# A helical minibinder against a Dioscorea C2 domain protein

The most distinctive residue of this site is a phenylalanine in a target loop, around which side chains from several parts of the binder gather. The target is a C2 domain-containing protein from Dioscorea, and the binder is a 66-residue miniprotein.

Target sequence: MASRTLEITLISAHGLKKVNIFSKMEVYALAWLSSDPCHSSRTFTDRDGGRNPTWNRHFRFSVPAGPDPGRGALHVTLRAHRAAGFDRIAGEVKIPLRDIFDGVGDGPGPMKLSSFQVRLPGFVKPKGMLRLSYRLGGVIAAVPSPRESSAVPAPVHRASGSFPPAGRKIRRCVAAAAA

Starting binder: MSKYVRVSKKYLSQFSKEQKEAIQLIYVAFYGKEPKITKINPKDYLIPKELYELMELYLEIKKELQ

Computed backbone of the complex, before any changes:
Amino acid sequence: MASRTLEITLISAHGLKKVNIFSKMEVYALAWLSSDPCHSSRTFTDRDGGRNPTWNRHFRFSVPAGPDPGRGALHVTLRAHRAAGFDRIAGEVKIPLRDIFDGVGDGPGPMKLSSFQVRLPGFVKPKGMLRLSYRLGGVIAAVPSPRESSAVPAPVHRASGSFPPAGRKIRRCVAAAAA
Amino acid sequence: MSKYVRVSKKYLSQFSKEQKEAIQLIYVAFYGKEPKITKINPKDYLIPKELYELMELYLEIKKELQ
């Protein structure tokens, strides 16, 4: 399968909704591709930035360059760290890959600096802005796929018929987290 | 009807912070929304049934890998 590198720098966010009542927000971000929900990239937690975190954290993703290269999205979720219990969502951003691929041919693309509205479930209006930069590498010829974790036996879910193949993806993701 | 499961802090202590982060992300990636989590009292939480099922699946798989 042909592919290309997507280089992302998660720079900062600002104007996030304050989701902590009694303490300063300590925010981190998680990023993943919709094509590979099992593998996310995480920033460190900015313990000082409150509603306006800064990370300047670089990630690399491999994206498909095949017949429909703009399909899918880059997802970013922002979370406020908590010492106990569960972290709270501070926002989410969905960036269609077609927007990232726009105007880029098969060669290495330029670095672009962009801002995206941060949305929070339950609110109609945006709750902040995410700043990031990105760059596509050149298209790389097909590379033999390494063996995926197919060594784990398929669940013995005798096709009960009522559950789609998505249940197997969930199990694979959970297995990856457990390893 | 909306379905929630009551879990204790002791149950949650089986999971590291990093493991809870990962399980929450899997929930978001597959269900398209953040789980609604309610602290009922100092020791107990209500969590969505689907999140509880992911946590149980995690424990099951972890035991199988040992």
């Amino acid at each position: 399968m042909a592919s290309r590198t997507l280089e992302i720098t998660l720079i900062s966010a600002h104007g996030l909704k304050k989701v902590n009542i009694f303490s300063k927000m300590e925010v981190y971000a998680l990023a993943w591709l919709s094509s590979d929900p099992c593998h996310s990239s995480r920033t460190f937690t900015d313990r000082d930035g409150g509603r306006n975190p800064t990370w300047n954290r670089h990630f690399r993703f491999s994206v498909p360059a095949g017949p429909d290269p703009g399909r899918g999205a880059l997802h970013v979720t922002l979370r406020a760290h908590r010492a106990a219990g569960f972290d709270r969502i501070a926002g989410e951003v969905k960036i269609p890959l077609r927007d990232i691929f726009d105007g880029v041919g098969d060669g290495p693309g330029p670095m672009k600096l962009s801002s995206f509205q941060v949305r929070l479930p339950g609110f109609v209006k945006p709750k902040g802005m995410l700043r990031l930069s990105y760059r596509l590498g050149g298209v790389i010829a097909a590379v033999p796929s390494p063996r995926e974790s197919s060594a784990v036996p398929a669940p013995v879910h005798r096709a009960s018929g009522s559950f789609p193949p998505a249940g197997r993806k969930i199990r694979r993701c959970v297995a990856a987290a457990a390893a | 009807m909306s379905k929630y499961v009551r879990v204790s802090k002791k149950y949650l202590s089986q999971f590291s912070k990093e493991q809870k982060e990962a399980i929450q992300l899997i929930y978001v990636a597959f269900y398209g929304k953040e789980p609604k989590i309610t602290k009922i009292n100092p020791k107990d939480y209500l969590i969505p049934k689907e999140l509880y099922e992911l946590m149980e699946l995690y424990l099951e798989i972890k035991k199988e890998l040992q």

All structures and binding outcomes here are computational estimates, and none has been measured.

That phenylalanine is target F86. Beside it, binder helix 2 crosses a sheet bearing target L30, W32 and R79, while helix 3 follows a target helix that includes I170, R171 and V174. Every substitution is in the binder, and each mutant is built on and compared with the template, the best design so far.

## The sheet and the F86 loop

L25D replaces a helix 2 leucine that rests on target W32. The predicted verdict is a loss, with no reliable pose. Burying a carboxylate against an aromatic ring is probably costly.

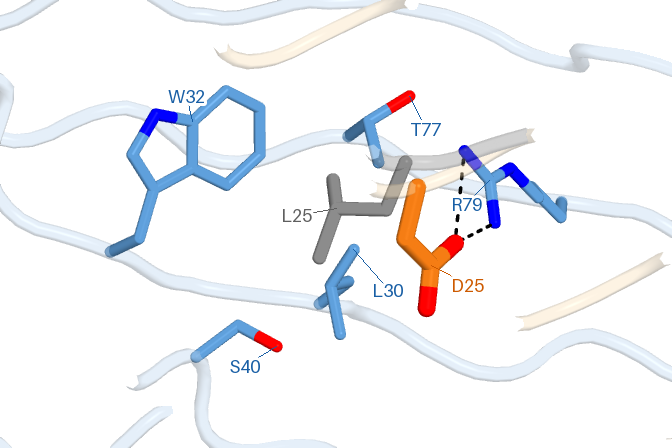
L25D near target L30, W32, S40, T77 and R79, with the old side chain gray, the new one orange and target residues blue. Only one of the repeated predictions is pictured each time, with dashes for its possible hydrogen bonds; the description keeps to bonds found in a majority of the models.

L12R+E64A changes a helix 1 leucine touching target F86 and a helix 3 glutamate paired with target R171. The computed consequence is a large loss. The mutant cannot be placed with confidence, and either the added charge near F86 or the missing salt bridge could contribute.

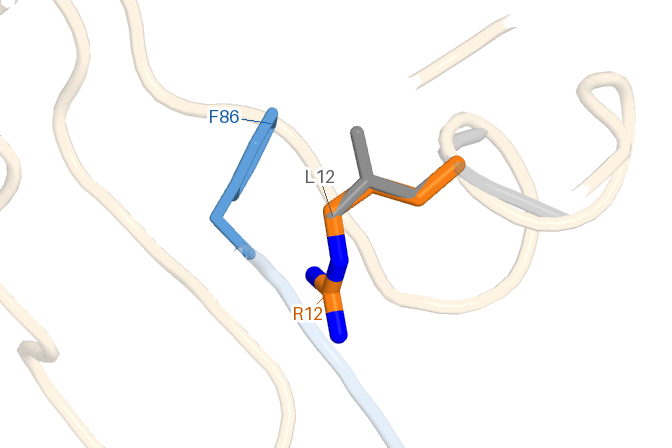
L12R beside target F86, with the mutant laid onto the template's pose.

## Between the loop and the target helix

F30I+I37F+I47W+Y58F enlarges two isoleucines on target F86 and alters two aromatics: F30, against target P37, K169, I170 and C173, and Y58, against target V174, A177 and A178. Predicted binding weakens, and no dependable complex emerges. Crowding around F86 and loss of the F30 ring are both plausible causes.

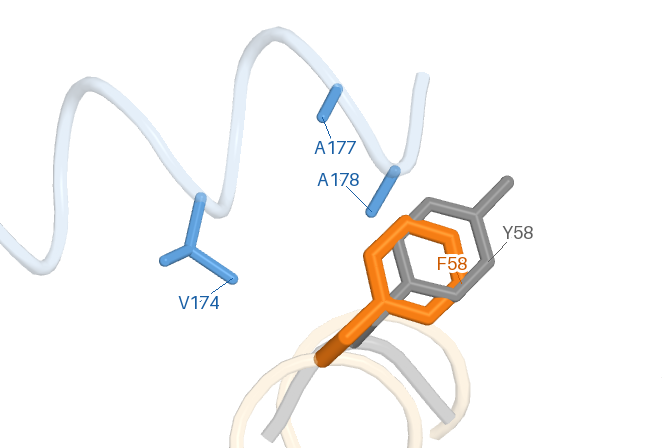
Y58F with target V174, A177 and A178.

K20L+I37V+L57E+Y58F changes two residues touching target F86, along with L57, on target R171 and V174, and its neighbor Y58. Modelled affinity comes out about even, so the template stays. L20 reaches target G85, and E57 touches target F163 and forms a salt bridge with R171. V37 and F58 keep their partners, while binder L12 leaves F86. New contacts need not add up to a net gain.

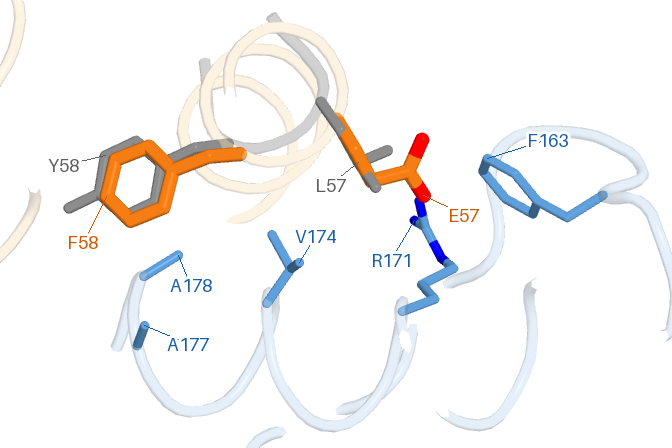
Y58F and L57E with target F163, R171, V174, A177 and A178.

## Around target R79, W32 and F86

K20R+E34M alters the lysine on target F86 and a loop glutamate that pairs with target R79 and leans on I89. This mutant is predicted to bind worse than the template. Its pose is uncertain, but methionine cannot make the salt bridge, which makes E34M the likelier culprit.

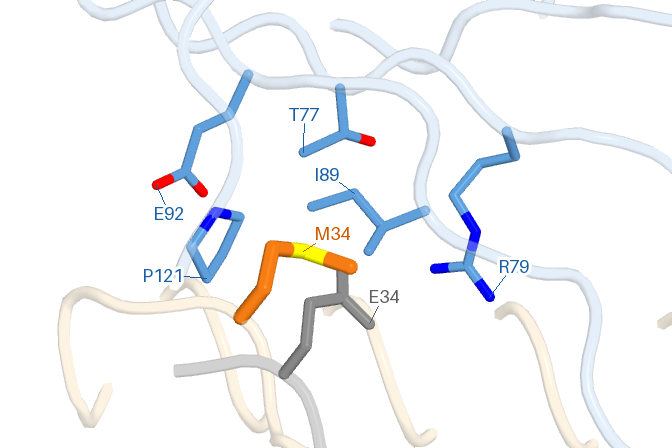
E34M among target T77, R79, I89, E92 and P121.

A22K+V28A changes two helix 2 residues, an alanine grazing target A177 and a valine on target W32. The prediction is a gain, and this becomes the template. K22 now lies against A177, and A28 still meets W32. Binder K20, F30 and E34 pick up target G85, C38 and T77, respectively, although I61 and E64 let go of target R171. A smaller residue at 28 may let the helix settle closer, but neither substitution is tested alone.

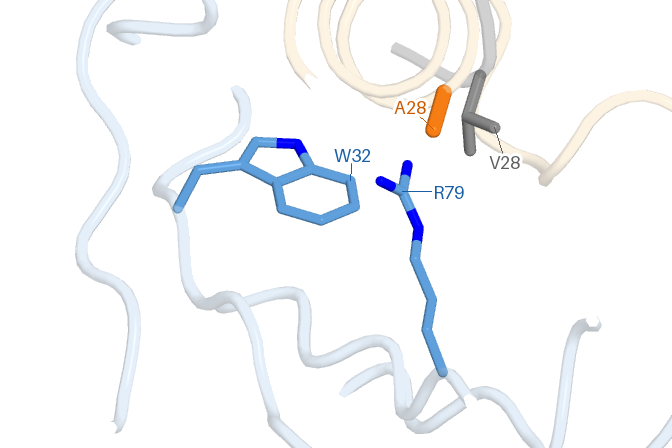
V28A beside target W32 and R79.

L12F puts a ring in place of the helix 1 leucine on target F86. The modelled effect on complex formation is a loss. F12 still touches F86, and binder K17 and Q24 gain loop contacts, but E34 loses a backbone hydrogen bond with target E92. These shifts do not clearly explain the result.

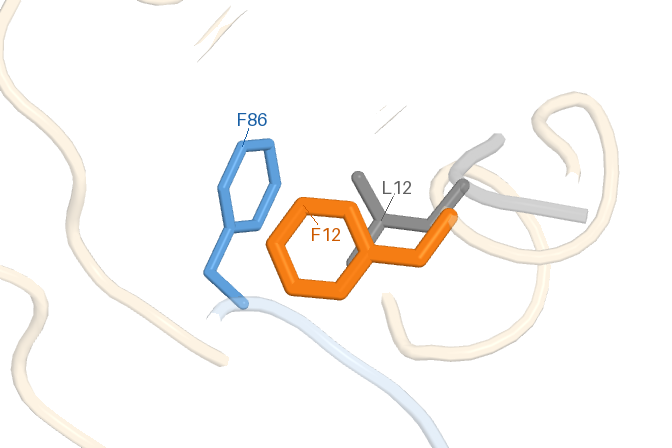
L12F against target F86.

L25T shortens the helix 2 leucine, which in this template touches target L30, W32 and S40. Predicted binding strengthens greatly, and the mutant becomes the template. T25 keeps L30, gives up the other two and hydrogen-bonds to target R79, while binder E21 loses its backbone bond to that arginine. Threonine probably suits this half-polar spot because it offers a methyl for packing and a hydroxyl for R79, without aspartate's charge to bury.

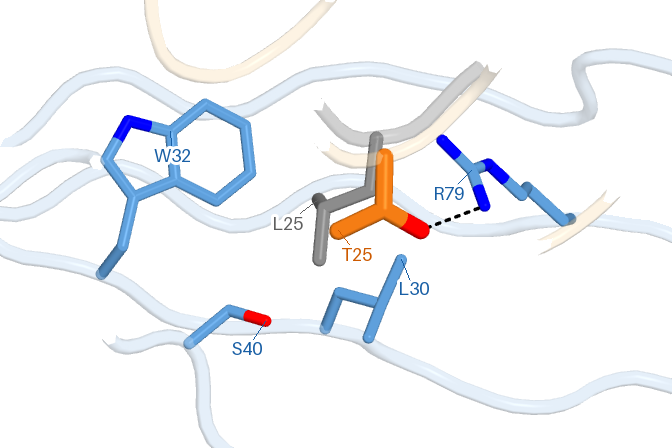
L25T with target L30, W32, S40 and R79.

## The charged contacts and their neighbors

K17F replaces a helix 2 lysine that pairs with target D87 and hydrogen-bonds to the backbone of target R82 and G85. Computed affinity falls far behind the template's. F17 merely rests against target H81. The loop apparently favors a positive hydrogen-bond donor, a role no phenyl ring can fill.

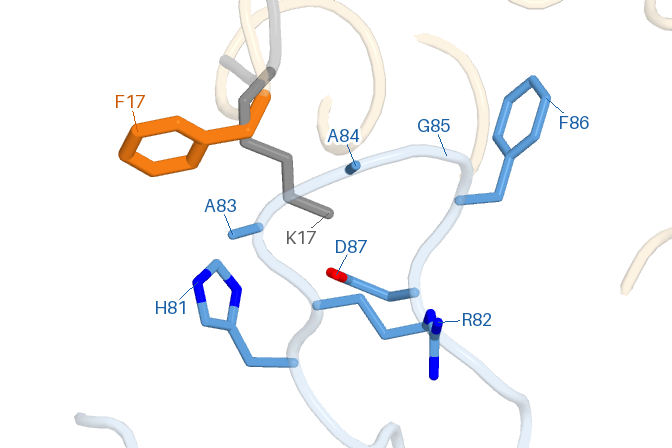
K17F beside the target loop from H81 to D87.

E21Q+F30N+I37Q+M55F changes the glutamate touching target Y28 and paired with R42, the ring between target P37 and the target helix, and two residues on target F86. The prediction has it binding far worse than the template. Q21 trades its salt bridge for a hydrogen bond to target D87, and N30 retains only target P37 and I170. Q37 and F55 still meet F86. Lost charge pairing and thinner hydrophobic packing may both matter.

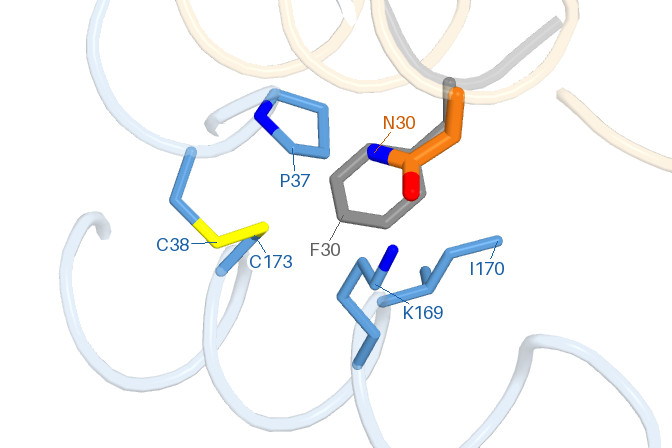
F30N with target P37, C38, K169, I170 and C173.

E21Q+P35A+L54Y+E60D again changes the partner of target R42, together with a proline grazing target I89, a leucine on target I170 and a glutamate paired with target R171. Modelled binding is severely impaired, leaving no trustworthy pose. E21Q is common to this mutant and the previous one, which casts suspicion on it, though a bulky tyrosine at 54 could also be responsible.

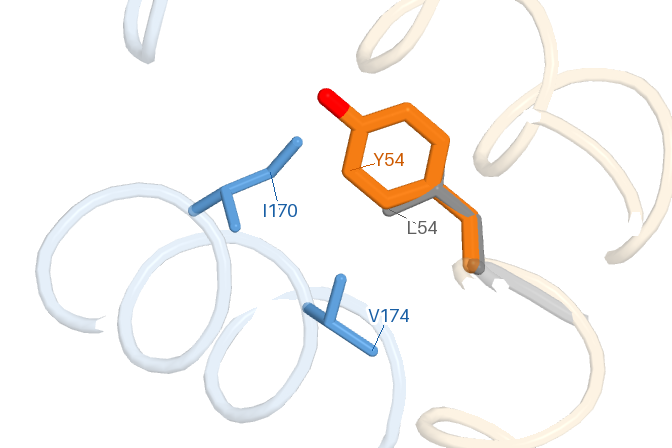
L54Y near target I170 and V174, with the mutant laid onto the template's pose.

E34D+E60K shortens the glutamate engaging target T77, R79, I89 and E92, and reverses the charge of the one paired with target R171. The computed verdict is a loss. D34 holds R79 and I89 but no longer reaches T77 or E92, while K60 sets a positive charge beside R171. Both reach and repulsion probably count.

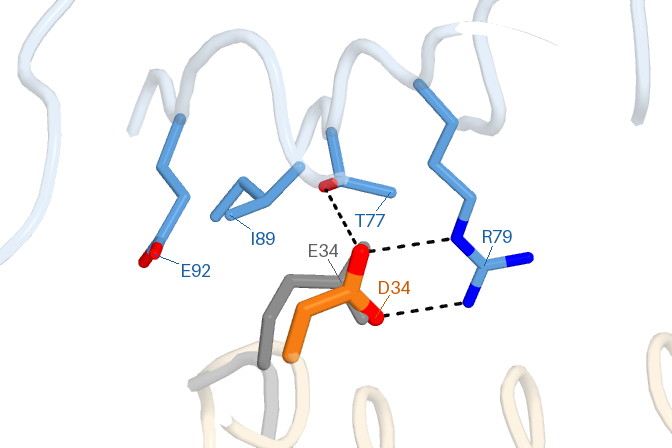
E34D with target T77, R79, I89 and E92.

## Helix 3 and the rim of the site

K20L+L54I+L57E+Y58F changes the lysine on target G85 and F86, and three helix 3 residues that together cover target I170, R171, V174, A177 and A178. The predicted consequence is a gain, and this becomes the template. All four positions keep their partners, and E57 adds a salt bridge to R171. Three of these substitutions appeared in the earlier neutral mutant, so the difference could lie in L54I, in keeping I37, or in the intervening changes to helix 2.

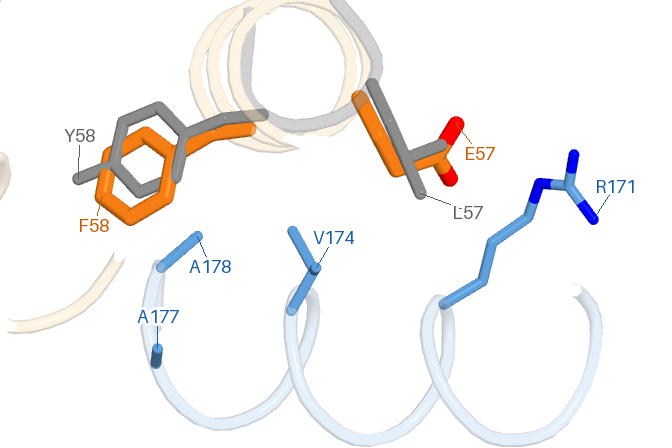
Y58F and L57E with target R171, V174, A177 and A178.

L65K replaces a leucine at the end of helix 3 that touches the target's terminal A179. Expected binding holds about level, and the template stays. K65 only brushes target A178 and A179, suggesting that packing at this edge contributes little.

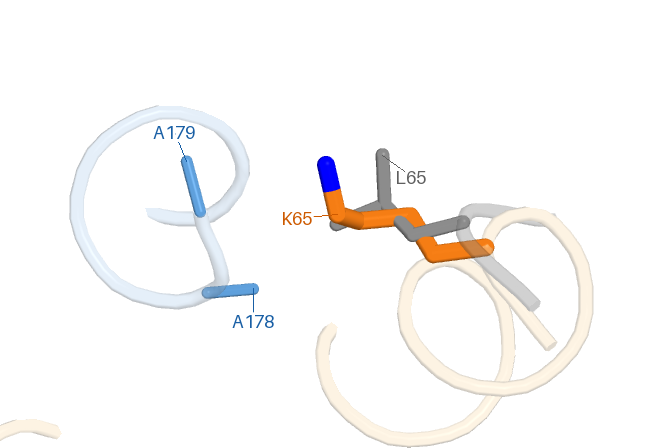
L65K near target A178 and A179.

K17R+P35M+E57R+I61V changes the lysine holding the target loop, the proline near target I89, the glutamate paired with target R171, and an isoleucine on target V174, A175 and A178. Predicted affinity comes out behind the template's. R17 keeps the lysine's bonds and adds target H81, A83 and A84, and M35 reaches target F86. However, R57 loses R171 and V61 loses V174, which may outweigh the extra loop contacts.

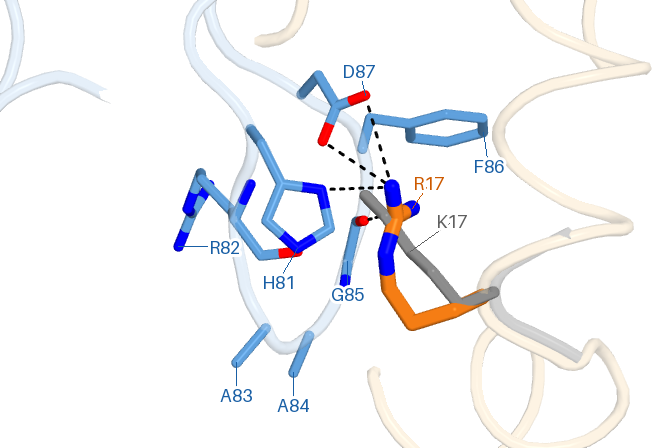
K17R beside the target loop from H81 to D87.

## The whole interface

The best design carries K20L+A22K+L25T+V28A+L54I+L57E+Y58F. It has a confidently modelled interface and is predicted to bind far better than the starting binder.

Final binder: MSKYVRVSKKYLSQFSKEQLEKIQTIYAAFYGKEPKITKINPKDYLIPKELYEIMEEFLEIKKELQ

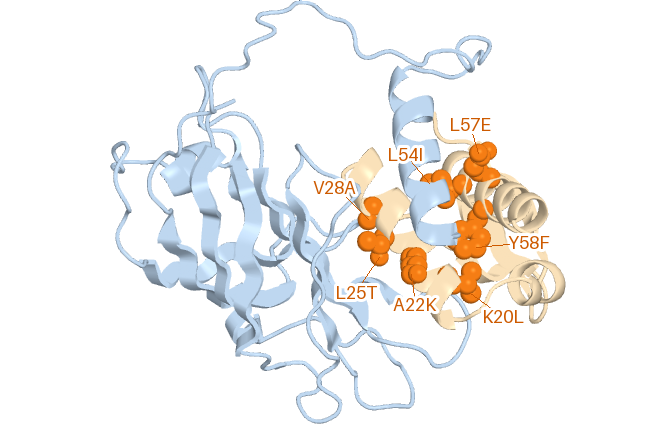
The final complex, with the target pale blue, the binder pale orange and side chains that differ from the start as orange spheres.

The predictions most clearly favor threonine at binder position 25, between target L30 and R79, and a positive hydrogen-bond donor such as lysine at 17, facing target D87 and the loop backbone. Around target F86 they favor nonaromatic, hydrophobic side chains, supplied here by binder L20, I37, L51 and M55.

With less certainty, because the substitutions came in groups, they favor a small residue at 28 over target W32, phenylalanine at 30, and nonpolar packing from 54, 58 and 61 along the target helix. They also favor glutamates facing the target's arginines: 21 for R42, 34 for R79, and 57 and 60 for R171. Position 65 accepts either leucine or lysine.

The predictions argue against aspartate at 25 and phenylalanine at 12 or 17 and, more tentatively, against shortening, neutralizing or reversing the charge of those glutamates.